User: The target is a cupin domain protein from Eubacteriales, and the binder is a 91-residue minibinder.

Target sequence: MSFVRKAGEREAIEKEGAQGGPGTMRAHKLINQDEELLNKGRLFNDIVLEKGCGVGYHQHVGDAELYYILSGEAQYNDNGSIVTLHPGDLTFTGPGEYHGITNEKEEPLRFIALVVYE

Starting binder: QPFSEEKALTLYRYYKRAKLYAEVGHDFPDDLMHDYRQVVKFVREAVASGDEEAAREAREYLRDLLDAVRRLQPNPKIVAEFEALAEPLVQ

Predicted structure:
């Protein structure tokens, strides 16, 4: 399998209350199905959170998630520890661990999320 | 459409993870339903392949997962959604 997916061809999604979090999560899917990650992951998204929006604090089960911050500033809950993230910062939440992310600033928060299976 | 050994292993991995969700009481519908749909997808492919052994094994995984979800999943909407997907395949 080989493909090029242009930015204008990406599937856009919006989710209210993502993982029980506040407001709207807007995303573009970078992959459309697990086979595009060789069935070793399920999510590769370019995510934007406006002010007051977030992905709720939740557990990963049988998988792990990475966030890579592209722009803006994030309030990140790492297993109960609050960390401020800036562009270029990377997070890893392993199987059984918890995280959540919110934007409290006027500048949109943009980050890449990747979920890989254990 | 052939049902390869790699597809059979992939189905097994989705099935194992989906059972883990039921066992630990994982309660976020979008995460749960993704793996349930993947299990159903691969079972449907195995059944459609014409390989009777692959179809039998795939149905066994699906029956076991359906039993676990019915016993352990606290959210009746998730149980009902998964039952609607799975029951046509397990006869």
């Amino acid at each position: 399998m080989s493909f090029v997916r242009k930015a204008g061809e990406r599937e856009a999604i919006e989710k209210e209350g993502a993982q029980g979090g506040p407001g709207t999560m807007r995303a573009h899917k970078l992959i459309n199905q697990d086979e595009e990650l060789l069935n070793k992951g399920r999510l590769f998204n370019d995510i934007v959170l406006e002010k007051g929006c977030g992905v709720g604090y939740h557990q990963h089960v049988g998988d792990a998630e990475l966030y890579y911050i592209l722009s803006g500033e994030a309030q990140y809950n790492d297993n109960g520890s609050i960390v401020t993230l800036h562009p270029g910062d990377l997070t890893f939440t392993g199987p059984g661990e918890y995280h959540g992310i919110t934007n409290e600033k006027e500048e949109p928060l943009r980050f890449i999320a990747l979920v890989v299976y254990e | 459409q052939p049902f390869s050994e790699e597809k059979a292993l992939t189905l097994y991995r989705y099935y194992k993870r989906a059972k883990l969700y039921a066992e630990v009481g994982h309660d976020f519908p979008d995460d749960l339903m993704h793996d349930y749909r993947q299990v159903v997808k691969f079972v449907r492919e195995a059944v459609a392949s014409g390989d009777e052994e692959a179809a039998r094994e795939a149905r066994e995984y699906l029956r076991d997962l359906l039993d676990a979800v019915r016993r352990l999943q606290p959210n009746p909407k998730i149980v009902a959604e998964f039952e609607a997907l799975a029951e046509p395949l397990v006869q």

What is the site like?

Reply: It combines loop residues such as Q19, N39, V61 and G62 with acidic D34 and E35 on a helix, and K15, R42, D63 and Y117 on strands. The binder meets it with its first two helices and their connecting loop. All structures and binding effects discussed here are computed, with no measurements behind them.

User: The first mutant is R17L/L20R/H26L. Binder R17 rests against target G62 and Y117, while L20 and H26 touch target V61. What happens?

Reply: It is predicted to destabilize the complex greatly, so the starting design remains the incumbent, the best so far. Both new leucines keep the old contacts and binder D35 gains a hydrogen bond to target Y117. However, R20 trades target V61 for a salt bridge with target E118, and binder V24 also leaves V61. Uncovering that valine or losing R17 may be responsible.

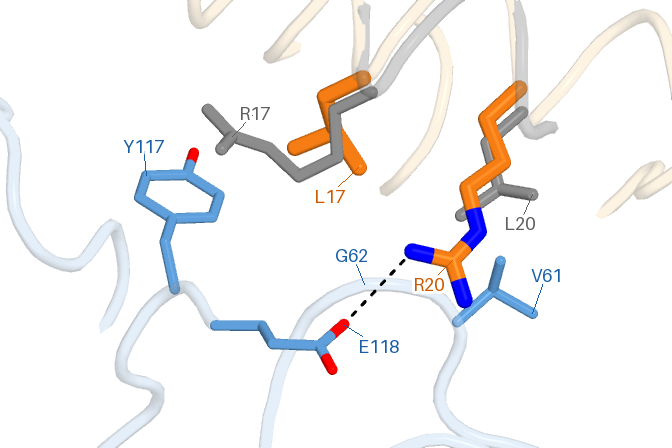
R17L and L20R near target V61, G62, Y117 and E118, with old side chains gray, new ones orange and target residues blue. Dashes in these pictures mark polar contacts in a single prediction; the description keeps to bonds found in a majority of the models.

User: What about Y14N? This helix 1 tyrosine hydrogen-bonds to target D34 and lies against target Y117.

Reply: Strong destabilization is predicted, and the binder cannot be placed reliably. Asparagine is probably too short to replace both the ring and its hydroxyl.

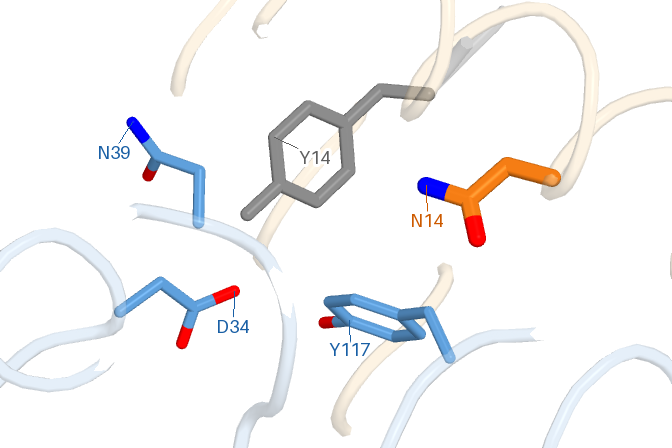
Y14N laid onto the earlier design's pose, with target D34, N39 and Y117.

User: And L20R/H34Y/D35T? L20 touches target V61. On helix 2, H34 hydrogen-bonds to target D34 and Y117 and leans on target R42, while D35 grazes that same Y117.

Reply: The complex is predicted to be far less stable. No dependable pose emerges, so contacts cannot explain the result, though tyrosine may fit poorly in the histidine's place.

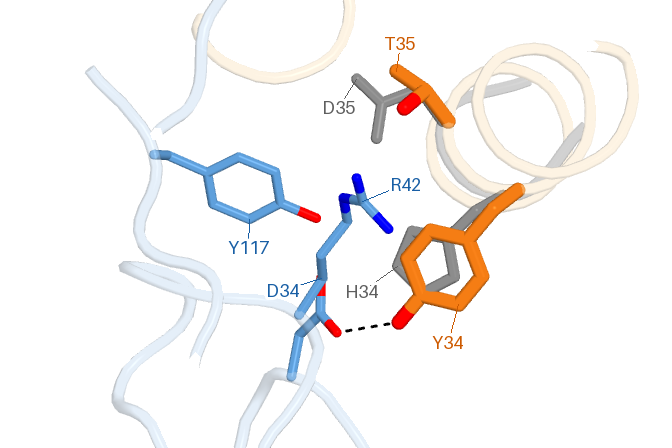
H34Y and D35T with target D34, R42 and Y117.

User: Next is T10P/H26S/Q38R. T10 contacts target N39, H26 contacts target V61, and Q38 brushes target D34 and N39.

Reply: These substitutions are predicted to destabilize the complex severely, leaving the binder's position uncertain. Proline could disrupt helix 1, but its effect is not isolated.

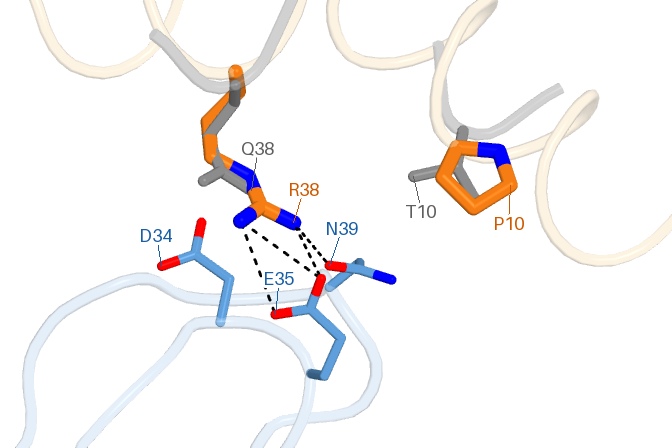
Q38R and T10P with target D34, E35 and N39.

User: How does R17V/F28L/H34E fare? R17 meets target G62 and Y117, F28 meets target Q19 and H58, and H34 meets target D34, R42 and Y117.

Reply: A large destabilization is predicted, without a trustworthy pose. One possible cause is repulsion between the new glutamate and target D34.

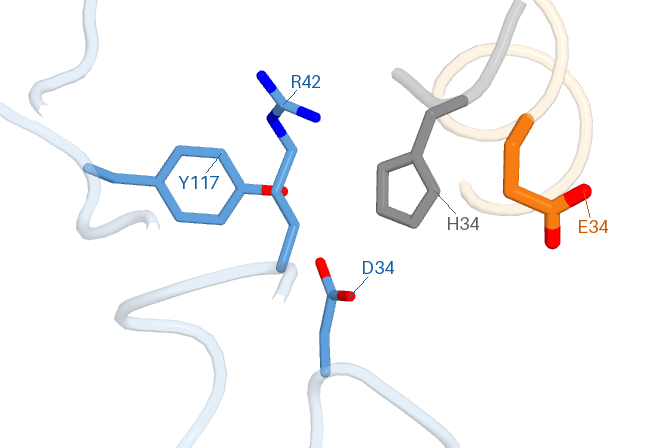
H34E laid onto the earlier design's pose, with target D34, R42 and Y117.

User: What does Y21R do? The tyrosine, on helix 1, rests on target V61.

Reply: It is predicted to stabilize the complex and becomes the incumbent. R21 still lies against target V61, hydrogen-bonds to its backbone and forms a salt bridge with target D63. The long side chain apparently preserves packing while its charged tip gains enough to outweigh the nearby positive charge of target R42.

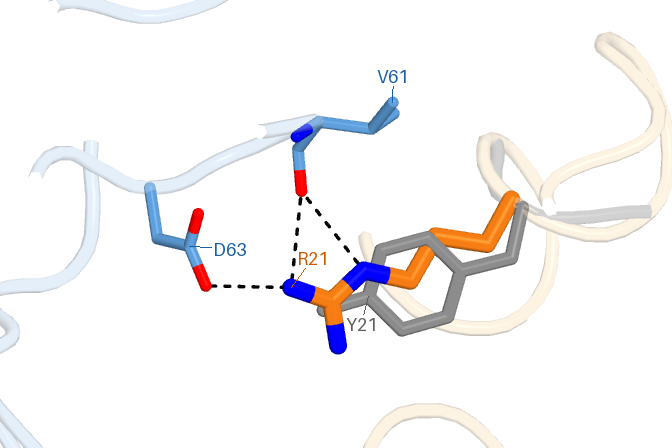
Y21R with target V61 and D63.

User: Then H26Y/F28D/R37E? In the binder's loop, H26 touches target V61 and F28 touches target Q19 and H58. R37, on helix 2, has no lasting target contact.

Reply: Stabilization is predicted, and all three substitutions carry forward. Y26 stays on target V61, although binder V24 slips off it. D28 hydrogen-bonds to target Q19, and E37 finds no steady partner. Aspartate may suit the glutamine's amide better than a phenyl ring does, but no single change can claim the gain.

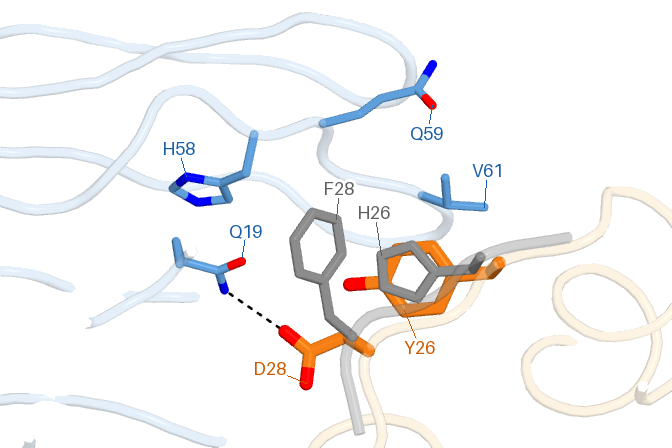
F28D and H26Y with target Q19, H58, Q59 and V61.

User: Consider Y12E/D35G/V40A. D35 only grazes target Y117, and neither Y12 nor V40 steadily touches the target.

Reply: This mutant is predicted to stabilize the complex and takes over as incumbent. None of the new residues holds a target contact. Elsewhere, binder R17 gains a hydrogen bond to the backbone of target G62, V24 returns to target V61, and D31 settles against target R42, while H34 loses its bond to target Y117. The benefit may be indirect, through how the helices sit.

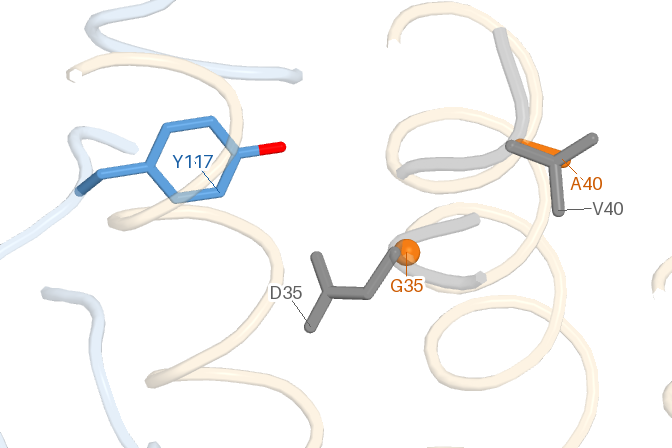
D35G and V40A with target Y117.

User: What of Y26F/K41M/F42Y? Y26 touches target V61. On helix 2, K41 forms a salt bridge with target E35 and F42 brushes target N39.

Reply: The prediction is a sharply destabilized complex. F26 keeps the packing and Y42 hydrogen-bonds to target N39, but M41 hardly reaches target E35. Losing the charge pair is a plausible cause.

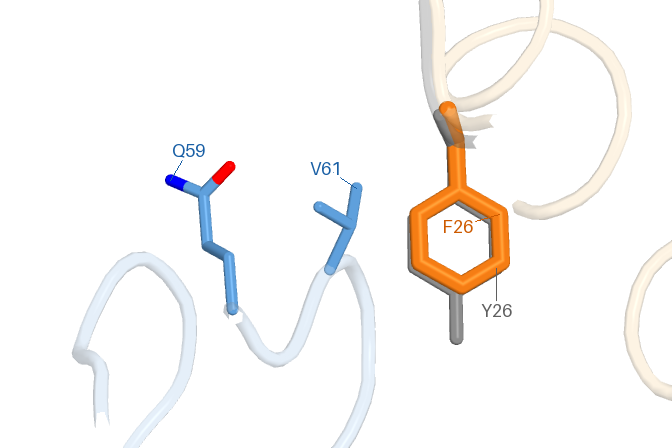
Y26F with target Q59 and V61.

User: And T10S/Y26V/F42S? T10 rests on target N39, F42 skims it, and Y26 lies on target V61.

Reply: Together they are predicted to destabilize the complex. V26 retains target V61, and binder D28 swaps its hydrogen bond to target Q19 for a salt bridge with target K15. Target N39, however, is scarcely touched by S10, has no steady contact with S42 and loses its packing with binder Y14. Thinner cover there may explain the decline.

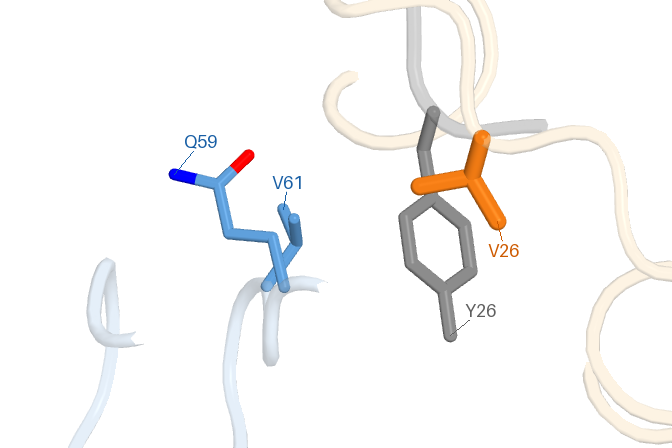
Y26V with target Q59 and V61.

User: Now R17W/H34N/Q38Y. R17 bonds to the backbone of target G62 and touches target Y117. H34 bonds to target D34 and touches target R42, and Q38 skims target D34 and E35.

Reply: Heavy destabilization is predicted. Yet W17 keeps the packing, extends it to target R42 and hydrogen-bonds to target D63. N34 still bonds to target D34, and Y38 bonds to target D34 and E35. Perhaps these gains cannot repay the losses, which include the G62 backbone bond, H34's packing and binder Y26's contact with target V61.

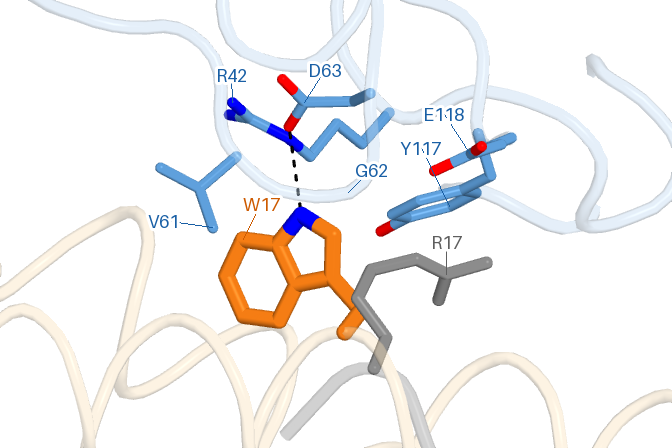
R17W with target R42, V61, G62, D63, Y117 and E118.

User: What follows from R21M/Y26R/D30S? R21 engages target V61 and D63, Y26 touches the same V61, and D30 pairs with target K15.

Reply: The mutant is predicted to destabilize the complex. M21 offers only packing against target V61, and S30 has no steady partner. R26 touches that valine and bonds to the backbone of target Q59, but sits near positive target R42. The lost salt bridges probably contribute.

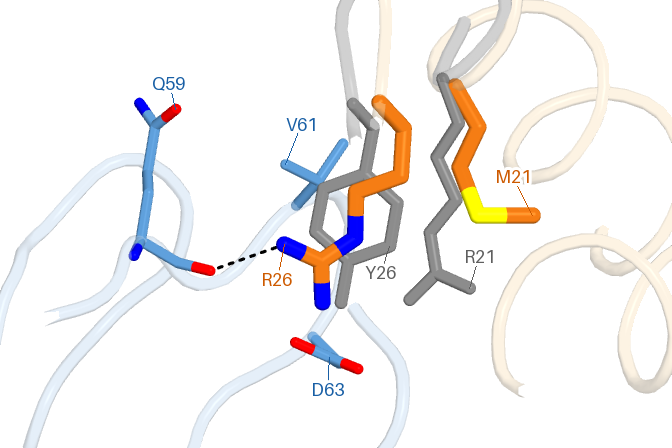
Y26R and R21M with target Q59, V61 and D63.

User: How about A8G/Y14M/V24A? A8 has no regular target contact and V24 touches target V61. Y14 now hydrogen-bonds to target D34 and N39 and lies against target N39 and Y117.

Reply: Predicted stability falls steeply. M14 keeps only the packing with target N39, and A24 hardly meets target V61. Methionine's lack of a ring and hydroxyl would fit the Y14N result, though glycine may also loosen helix 1.

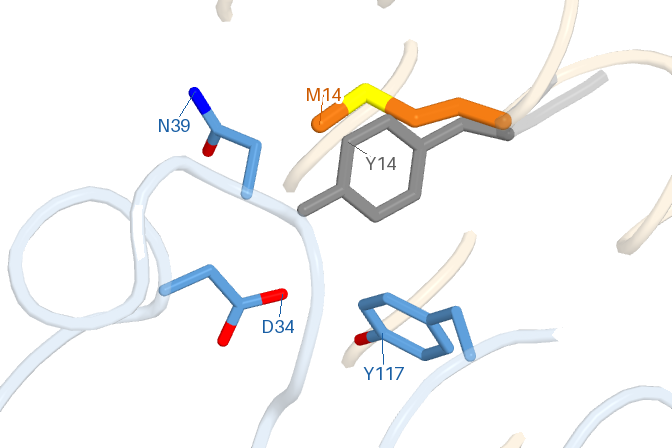
Y14M with target D34, N39 and Y117.

User: Next comes L20F/Y26Q/D31H. L20 and Y26 contact target V61. D31 forms a salt bridge with target R42, close to negative target D63.

Reply: This combination is predicted to destabilize the complex greatly. F20 and Q26 remain on target V61, but binder V24 leaves it and R17 loses its bond to target G62. H31 touches and hydrogen-bonds to target R42, though a mostly neutral histidine may be a poor replacement for a carboxylate there.

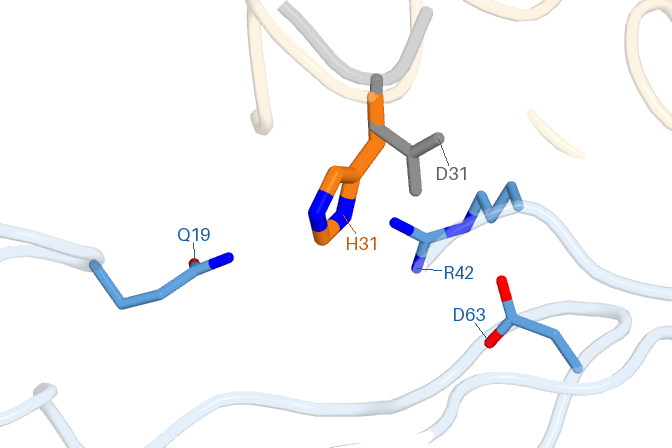
D31H with target Q19, R42 and D63.

User: And Y14R/D28E/H34F? Y14 engages target D34, N39 and Y117, D28 bonds to target Q19, and H34 engages target D34 and R42.

Reply: A much less stable complex is predicted. R14 makes a salt bridge with target D34 but drops the tyrosine's other contacts. E28 merely rests on target Q19, and F34 on target R42. The new charge pair seemingly cannot replace the hydrogen-bond network.

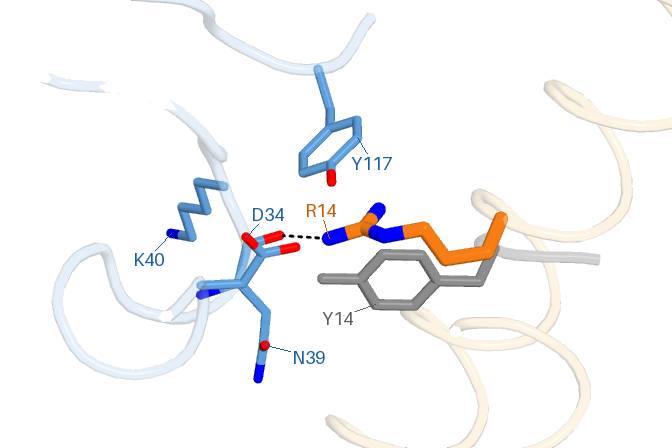
Y14R with target D34, N39, K40 and Y117.

User: What about Y26V alone, replacing the loop tyrosine that lies on target V61?

Reply: Predicted stability is essentially unchanged, and the incumbent stays. Valine keeps that contact, while binder D28 pairs with target K15 and D31 bonds to target Q19. The ring appears dispensable, which points to the serines as the trouble in T10S/Y26V/F42S.

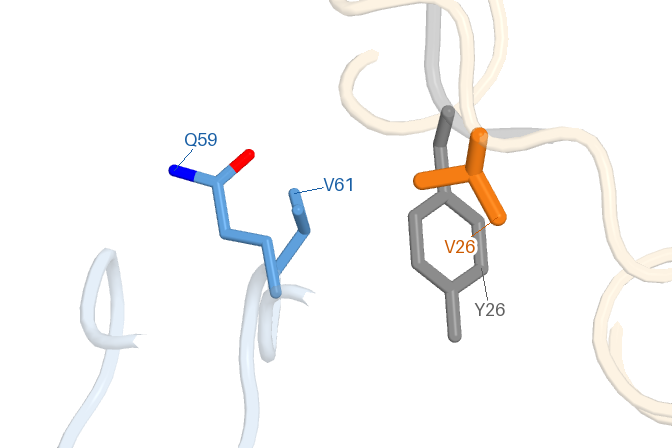
Y26V with target Q59 and V61.

User: And R17V alone? R17 lies along target G62 and Y117 and bonds to the glycine's backbone.

Reply: It is predicted to destabilize the complex strongly. V17 touches target G62 but loses both the hydrogen bond and target Y117, even as binder R13 moves onto that tyrosine. Arginine's reach and donor groups probably matter, and valine is also less suited to a helix.

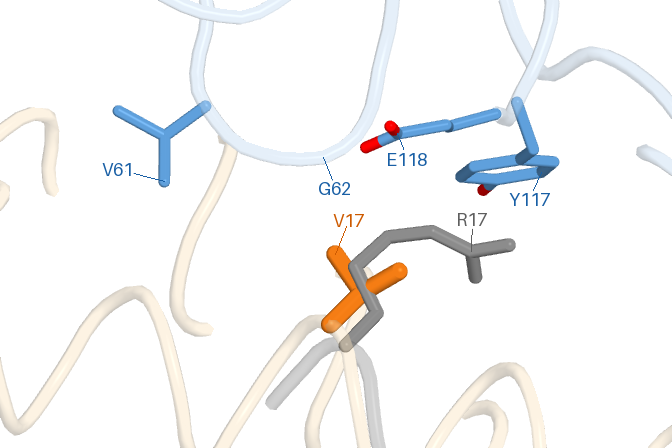
R17V with target V61, G62, Y117 and E118.

User: How does Y14Q/D28L/H34R compare? Y14 contacts target D34, N39 and Y117, D28 hydrogen-bonds to target Q19, and H34 bonds to target D34 while touching target R42.

Reply: It is predicted to destabilize the complex severely. Q14 only skims target D34, L28 rests on target H58 instead of bonding to Q19, and R34 brings a positive charge close to target R42. Lost hydrogen bonds and repulsion may both contribute.

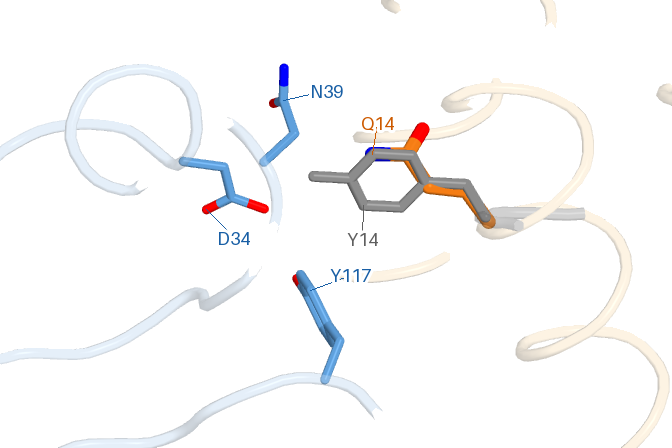
Y14Q with target D34, N39 and Y117.

User: What happens with R21Y/V24A/V90I? R21 bonds to the backbone of target V61 and pairs with target D63, V24 touches that valine, and V90 on helix 4 has no steady target contact.

Reply: Destabilization is predicted. Y21 and A24 both touch target V61, I90 finds no partner, and binder R17 loses target G62. Y21 hydrogen-bonds to target D63 but lacks the salt bridge and backbone bond, a likely cost given the Y21R result.

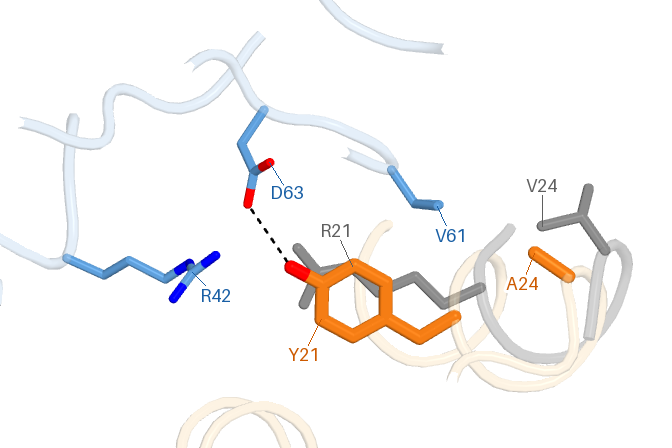
R21Y and V24A with target R42, V61 and D63.

User: Which design is best overall?

Reply: The incumbent carrying Y12E/Y21R/H26Y/F28D/D35G/R37E/V40A. Its complex is predicted to be far more stable than the starting one, with a confidently modelled interface.

Final binder: QPFSEEKALTLERYYKRAKLRAEVGYDDPDDLMHGYEQVAKFVREAVASGDEEAAREAREYLRDLLDAVRRLQPNPKIVAEFEALAEPLVQ

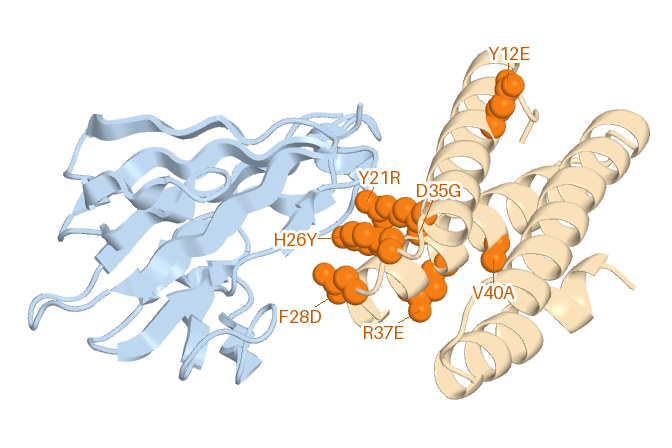
The whole final complex, with the target pale blue, the binder pale orange and side chains that differ from the start as orange spheres.

User: What does this target want from a binder?

Reply: Single substitutions give the clearest evidence, on helix 1. The predictions favor tyrosine at 14, spanning target D34, N39 and Y117, arginine at 17, reaching target G62 and Y117, and arginine at 21, engaging target V61 and D63. Binder L20, V24 and residue 26 surround target V61, with tyrosine and valine about equally suitable at 26.

Less certainly, since these positions change only in combination, the predictions favor binder D30, D31 and K41 opposite the charges of target K15, R42 and E35, respectively. They also favor binder T10 against target N39, D28 by target Q19, and H34 between target D34 and R42. They argue against replacing binder Y14 or R17, breaking the salt bridges, thinning the cover on target N39 or V61, and putting proline in helix 1.